# Nanobody design against trehalose 6-phosphate phosphatase

The target is trehalose 6-phosphate phosphatase from Hyphomicrobiales.

Target sequence: MRGVQKPPTLDLPAGQWALFLDIDGTLLEHASHPDAVFVSEELRGLLGNIEQRLGGALAFITGRSVSVADRLFHPLKLRVAGLYGLEHRLTPDGPVEVADAPADVAALADAIEAELGRNQVYIERKGPILAIHTRAAPHLLARATHLVEQALAQLPDGYRVILGNAGVELMPLEAAKGAAVRRFMTIPPFAGRRPVFLGDDAPDENGFEAINEAGGISIRIRPRGPTAAEYVLNDVSSAIGWLKANFETSPVP

Starting nanobody, numbered sequentially along the chain: QVQLVESGGGLVQPGGSLRLSCAASGIDISENTIGWYRQAPGKQRELVARSSRDGSLNYADSVKGRFTISRDNDKSTVYLQMNSLKPEDTAVYYCNILFLNERYSELHSSWGQGTQVTVSS

Co-folded model of the target and the binder:
């Protein structure tokens, strides 16, 4: 039964795995505002150690921009797909590649902000991606969702809306965590390895699908309802513990 | 995969009627927002009529009282009954569906290729 069992202890040498990690809700607890999160030195150290043991086959797959991910984890710089894959940094010292977007959503963002009232929710404008964060004002989720649904009907083909528990996001179809994972899996050091993906929310479901198709290990954190992930863990602490057990302390091949 | 095919357009005299159909495949239309939009040459696409998933109906002011959107869920078909047609109703009419992919908690939009309506003496 998908989504009801704990992930196994991994039984292959570290060099045979590729690890993909969501950030918010997976490595860091959610906060009422996206800027109100903190990355401990212990977490930075853990991720640095894991990257080294994997020979570089570790990447973030995140809705945050590459620059924000770098700021949060500074001085650690990992490979990252930011903005759900609209930004890629394929090597730690490499350039950030940015995809073009089909439409400008700024006018839609302005209209939604006007309807909701300024400062009632946090409206995040991430280039072609519009995210409405309602964790600090949960009673506004349904209205925010309705406004974004109306916005979707006004856009040309090539957009979708991700319906979350504490927010809603409008984004191009090209902004897809599964596609980002597949891209990393075509290049060294990821290519040829068995992939693992940890994520916690609706945007990660696309990533779980890609992992399952590749015969990898998909793990949903703090599950709520159906998931494509094969395995579940209860919380961020459990996710960190599983990573330590399998990648920081496992035998070297 | 979701596909929409519009039909029922054509040439009609002012004051006449047409019934547009939008056949949907790959989706159960009963729980989704569906709508008709139109685009005249050189103009932006505009809403004509929408039937929302919650059952509410919305019409453009220019068509209220003349046009009616409806559904036949058993045939997976959406209709636009157009009465008292005017030359300014001349346009390509498009069907649109907003549908939920429950597996991914994603809302998507899909469009038909359109059907021409021409109101002319």

All structures and outcomes here are predictions from a structural model, unverified by experiment.

## Round 1: leucine 98 to phenylalanine

The binder's Leu98, in CDR3, rests against Leu152 and Ala153 on a target helix. Predicted binding for the phenylalanine variant is far weaker than for the incumbent, the best design so far, which is still the starting nanobody. The model cannot place this variant reliably, so its contacts are unknown. A large, rigid ring may not fit against the helix.

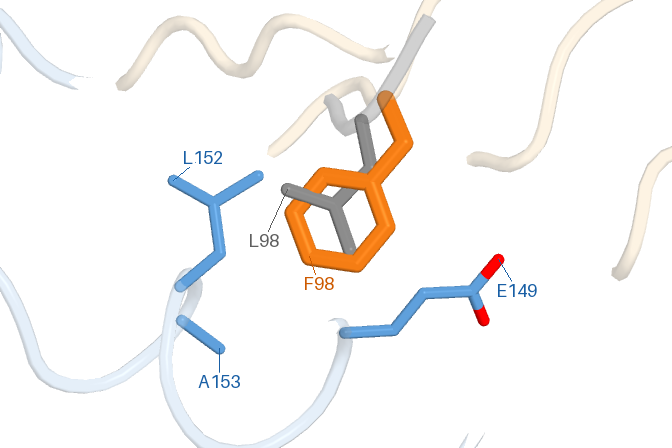
Leucine 98 to phenylalanine near target Glu149, Leu152 and Ala153, with the old side chain gray, the new one orange and target residues blue. These views use one predicted model apiece and draw its polar contacts as dashes; a bond that most other predictions lack is treated as absent in the text.

## Round 2: glutamate 106 to valine, serine 109 to alanine

In CDR3, Glu106 forms a salt bridge with target Arg160 and lies against Ile162 on the same strand, while Ser109 touches target Leu152. Swapped into the incumbent, the two edits are predicted to impair binding, and they are dropped. No dependable structure emerges. Losing the charge that pairs with Arg160 is a plausible cause, but neither edit is tested alone.

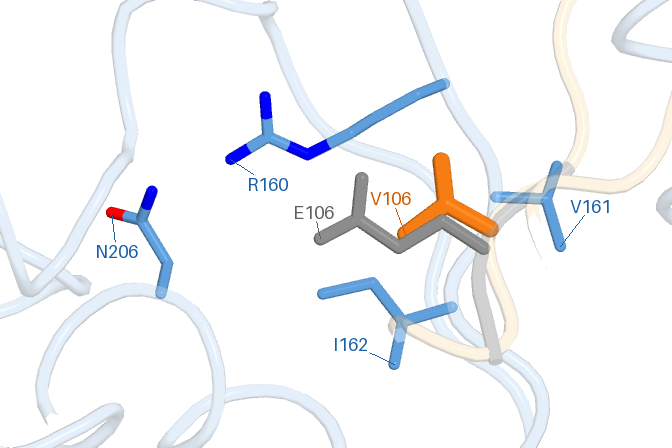
Glutamate 106 to valine, with target Arg160, Val161, Ile162 and Asn206.

## Round 3: leucine 107 to isoleucine

Leu107 in CDR3 touches Glu149 and Leu152 on the target helix, and its backbone hydrogen-bonds to that of Val161 on the neighboring strand. The computed verdict on isoleucine is greatly improved binding, and this variant becomes the incumbent.

Ile107 keeps the backbone bond and the Glu149 contact, but trades Leu152 for Val161 and Leu163. Branching at the beta carbon favors an extended backbone, which probably suits pairing with the target strand and seats the side chain against its hydrophobic residues. The gain comes despite losses elsewhere: binder Ser105 and Glu106 stop packing against target Leu163 and Ile162, and Trp111 loses its hydrogen bond to target Asp157.

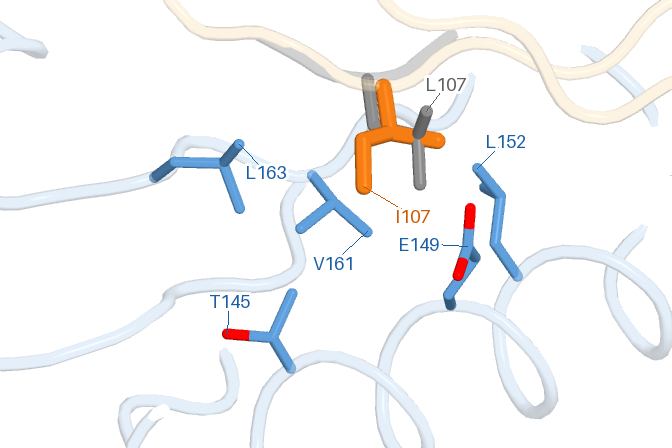
Leucine 107 to isoleucine, with target Thr145, Glu149, Leu152, Val161 and Leu163.

## Round 4: asparagine 96 to proline

Asn96, at the base of CDR3, only grazes target Ala153. Carrying proline, the nanobody is expected to bind far more weakly than the incumbent, which stays. The model finds no convincing bound arrangement. Proline lacks a backbone amide hydrogen and restricts the chain, so it may distort the strand leading into the loop.

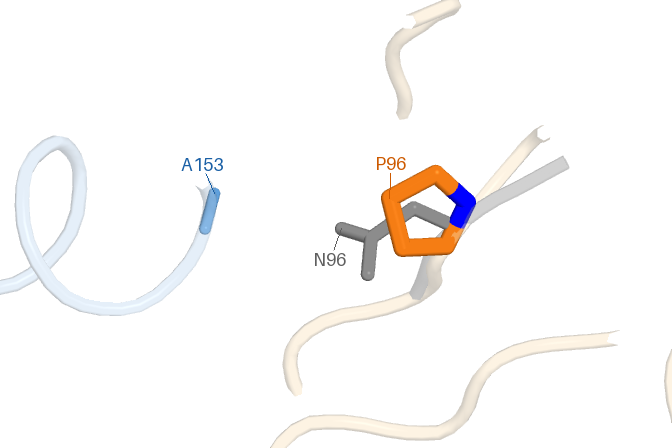
Asparagine 96 to proline, with target Ala153.

## Round 5: histidine 108 to tyrosine

His108 in CDR3 lies against target Arg160. With tyrosine engineered in, the target is predicted to find the binder an essentially unchanged partner, so histidine stays. Tyr108 keeps the Arg160 contact and reaches target Leu173, while binder Glu106 regains target Ile162. Either ring seems able to cover the arginine, and the extra reach brings no evident benefit.

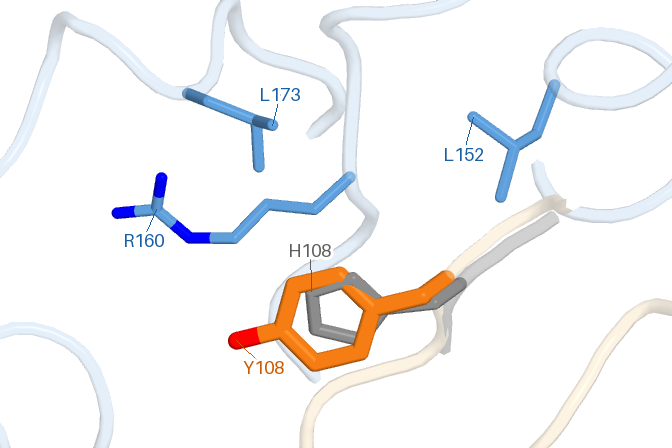
Histidine 108 to tyrosine, with target Leu152, Arg160 and Leu173.

## Round 6: leucine 98 to glutamine, tyrosine 104 to lysine

In the incumbent, Leu98 touches target Glu149, Leu152 and Ala153, and Tyr104, further along CDR3, rests on target Glu209. Modelled binding strength for the double variant is higher than for the incumbent, and both edits are carried forward.

Gln98 hydrogen-bonds to the backbone of Glu149 and packs against that residue and Leu152. Lys104 merely brushes target Leu163. Elsewhere, binder Arg50 gains a salt bridge to Glu149, and Glu106 touches target Ile162 again. A slim, polar side chain at 98 may suit the helix surface, but the credit cannot be divided between the edits.

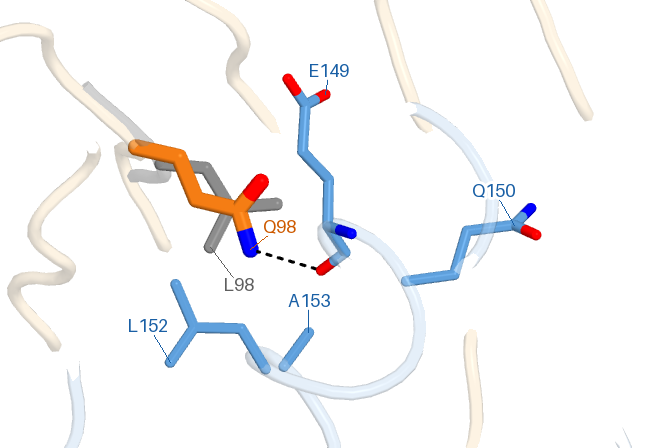
Leucine 98 to glutamine, with target Glu149, Gln150, Leu152 and Ala153.

## Round 7: asparagine 96 to leucine

Asn96 now has no lasting contact with the target. Introduced into the incumbent, leucine boosts predicted binding, and the edit is kept.

Leu96 itself only skims target Ala153. Around it, Thr33 in CDR1 gains a hydrogen bond to target Glu149, Arg50 loses its salt bridge to that residue, and Gln98 and Ser109 leave target Leu152. These contacts do not clearly explain the gain. Leucine may act indirectly, supporting the base of CDR3 while preserving a normal backbone.

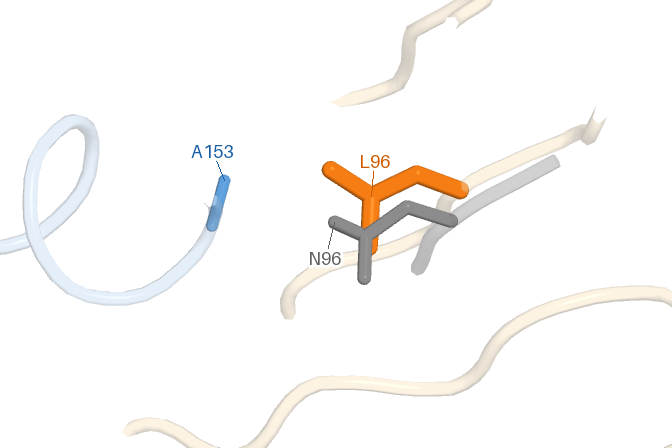
Asparagine 96 to leucine, with target Ala153.

## Round 8: isoleucine 107 to methionine

Ile107 sits against target Glu149, Val161 and Leu163, with its backbone bonded to Val161. The modelled verdict on methionine is sharply reduced binding, so isoleucine remains.

Met107 retains the backbone bond and the Glu149 contact but no longer packs against Val161 or Leu163. The binder also loses Thr33's hydrogen bond and Gln98's packing at Glu149, along with Arg50's contact with target Gln150. Gains elsewhere, including a salt bridge from Lys104 to target Glu209, do not compensate. Shape appears to matter beyond hydrophobicity: neither leucine nor methionine engages the strand's side chains as isoleucine does.

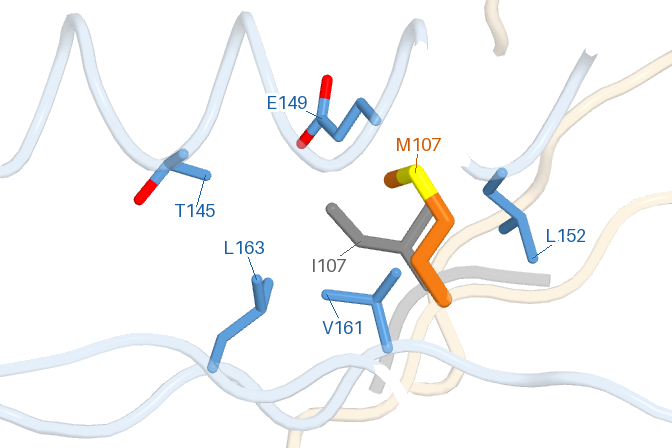
Isoleucine 107 to methionine, with target Thr145, Glu149, Leu152, Val161 and Leu163.

## Round 9: arginine 50 to leucine, glutamine 98 to lysine

Arg50 in CDR2 touches target Gln150, while Gln98 lies against target Glu149 and bonds to its backbone. With both edits, the nanobody is predicted to be a much weaker binder than the incumbent, and neither is kept.

Leu50 makes no steady contact. Lys98 preserves the backbone hydrogen bond but loses the packing, and forms no salt bridge with Glu149. Binder Ser109 regains target Leu152, but Thr33 and Arg53 both lose their polar links to Glu149. Disruption of that network probably explains the drop, though either edit could be responsible.

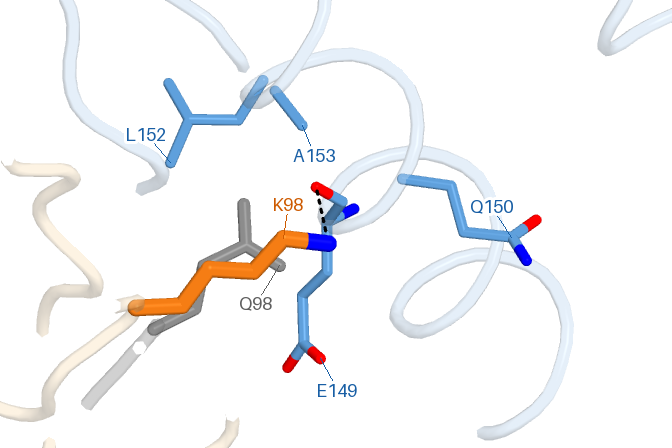
Glutamine 98 to lysine, with target Glu149, Gln150, Leu152 and Ala153.

## Round 10: arginine 103 to tyrosine

Arg103 in CDR3 forms salt bridges with Glu205 and Glu209 on another target helix. Given tyrosine here, the binder is expected to hold the target about as tightly as before, and arginine stays. Tyr103 lies against Glu209 and the target loop of Pro226, Thr227 and Ala228, while binder Ser105 picks up target Ala202. Aromatic packing may roughly offset the lost charge pairing.

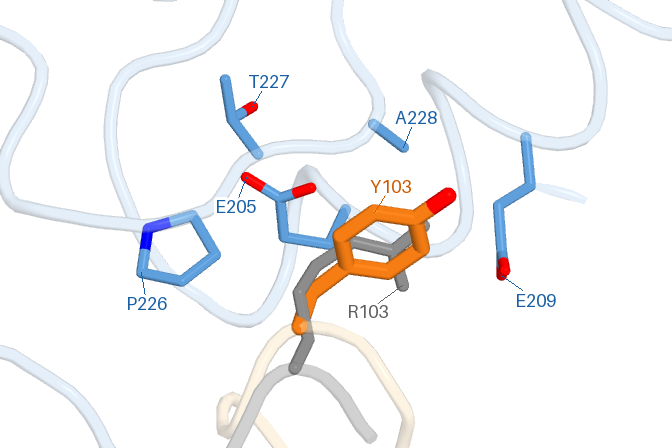
Arginine 103 to tyrosine, with target Glu205, Glu209, Pro226, Thr227 and Ala228.

## Round 11: serine 52 to aspartate

Ser52 in CDR2 makes only glancing contact with target His146. Computed binding strength for the aspartate variant is about level with the incumbent, which stands. Asp52 packs against His146 and hydrogen-bonds to it. The new bond may only repay the cost of stripping water from the carboxylate.

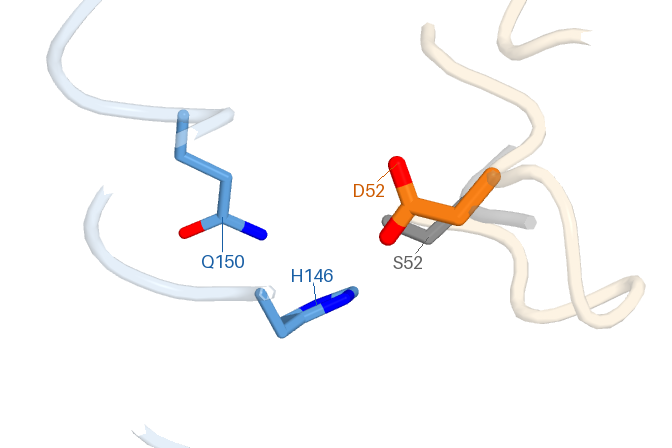
Serine 52 to aspartate, with target His146 and Gln150.

## Round 12: histidine 108 to tyrosine

His108 still rests on target Arg160, now in a binder carrying Leu96, Gln98 and Lys104. Placed in this incumbent, tyrosine does not appreciably alter predicted binding and is not adopted. It again touches both Arg160 and Leu173, which supports the view that either ring serves.

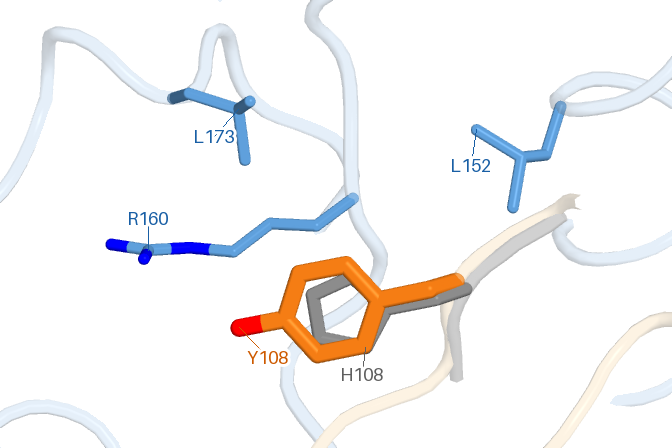
Histidine 108 to tyrosine, with target Leu152, Arg160 and Leu173.

## Round 13: leucine 57 to threonine

Leu57 in CDR2 has no stable contact with the target. The predicted verdict on threonine is essentially unchanged binding, so leucine stays. Thr57 is likewise clear of the interface, which probably explains the tolerance. Binder Arg103 gains a contact with target Thr227, to no apparent effect.

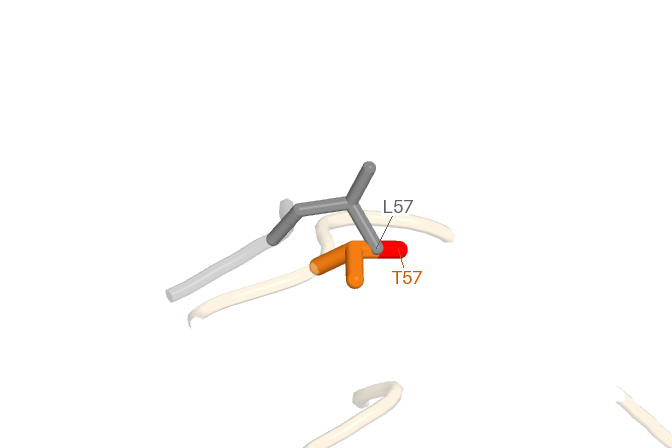
Leucine 57 to threonine, with no target residue near enough to draw.

## Round 14: serine 52 to aspartate, serine 105 to tyrosine

Ser52 lightly touches target His146, and Ser105 in CDR3 pairs backbone to backbone with target Leu163. Carrying both edits, the binder is expected to differ little in affinity from the incumbent, which is retained.

Asp52 again bonds to His146. Tyr105 keeps the backbone pairing, packs against target Leu163, Ala202 and Glu205, and hydrogen-bonds to the backbone of Pro226. Binder Lys104 gains a salt bridge to target Glu209 and Glu106 packs against target Arg160, but Arg103 loses its bridges to Glu205 and Glu209. Since Asp52 alone is neutral, the gains and losses around Tyr105 probably cancel.

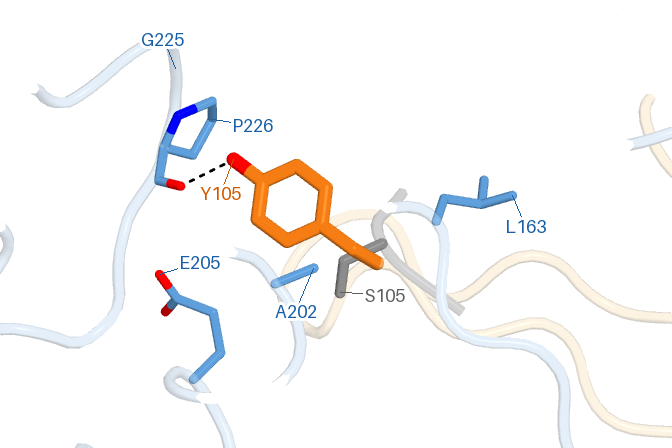
Serine 105 to tyrosine, with target Leu163, Ala202, Glu205, Gly225 and Pro226.

## The best design

The best design is the incumbent from round 7, carrying Leu96, Gln98, Lys104 and Ile107. It is predicted to bind far better than the starting nanobody, and its interface is modelled with confidence.

Final sequence: QVQLVESGGGLVQPGGSLRLSCAASGIDISENTIGWYRQAPGKQRELVARSSRDGSLNYADSVKGRFTISRDNDKSTVYLQMNSLKPEDTAVYYCLIQFLNERKSEIHSSWGQGTQVTVSS

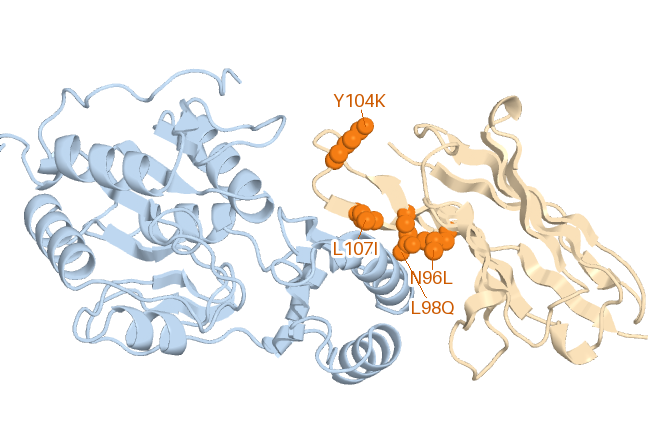
The final complex, with the target pale blue, the binder pale orange and side chains that differ from the start as orange spheres.

## What this target wants

The predictions favor a CDR3 that runs along the target strand from Arg160 to Leu163, held by backbone hydrogen bonds from binder positions 105 and 107. Isoleucine at 107 is the clearest preference, well ahead of leucine and methionine. Beside it, Glu106 supplies a negative charge for Arg160, and histidine or tyrosine at 108 covers the same arginine.

On the adjacent helix, the predictions favor polar partners for target Glu149, supplied by binder Thr33, Arg53 and Gln98, with Arg50 against target Gln150. Gln98 is supported only in combination with Lys104. Leucine is preferred at 96, near where framework Tyr37 and Trp111 cover target Ala153. Position 103 accepts arginine or tyrosine near target Glu209, while the edits tried at 52, 57 and 105 bring no net gain.

The predictions argue against proline at 96, phenylalanine at 98 and methionine at 107. They also disfavor Val106 with Ala109, and Leu50 with Lys98, each tested only as a pair.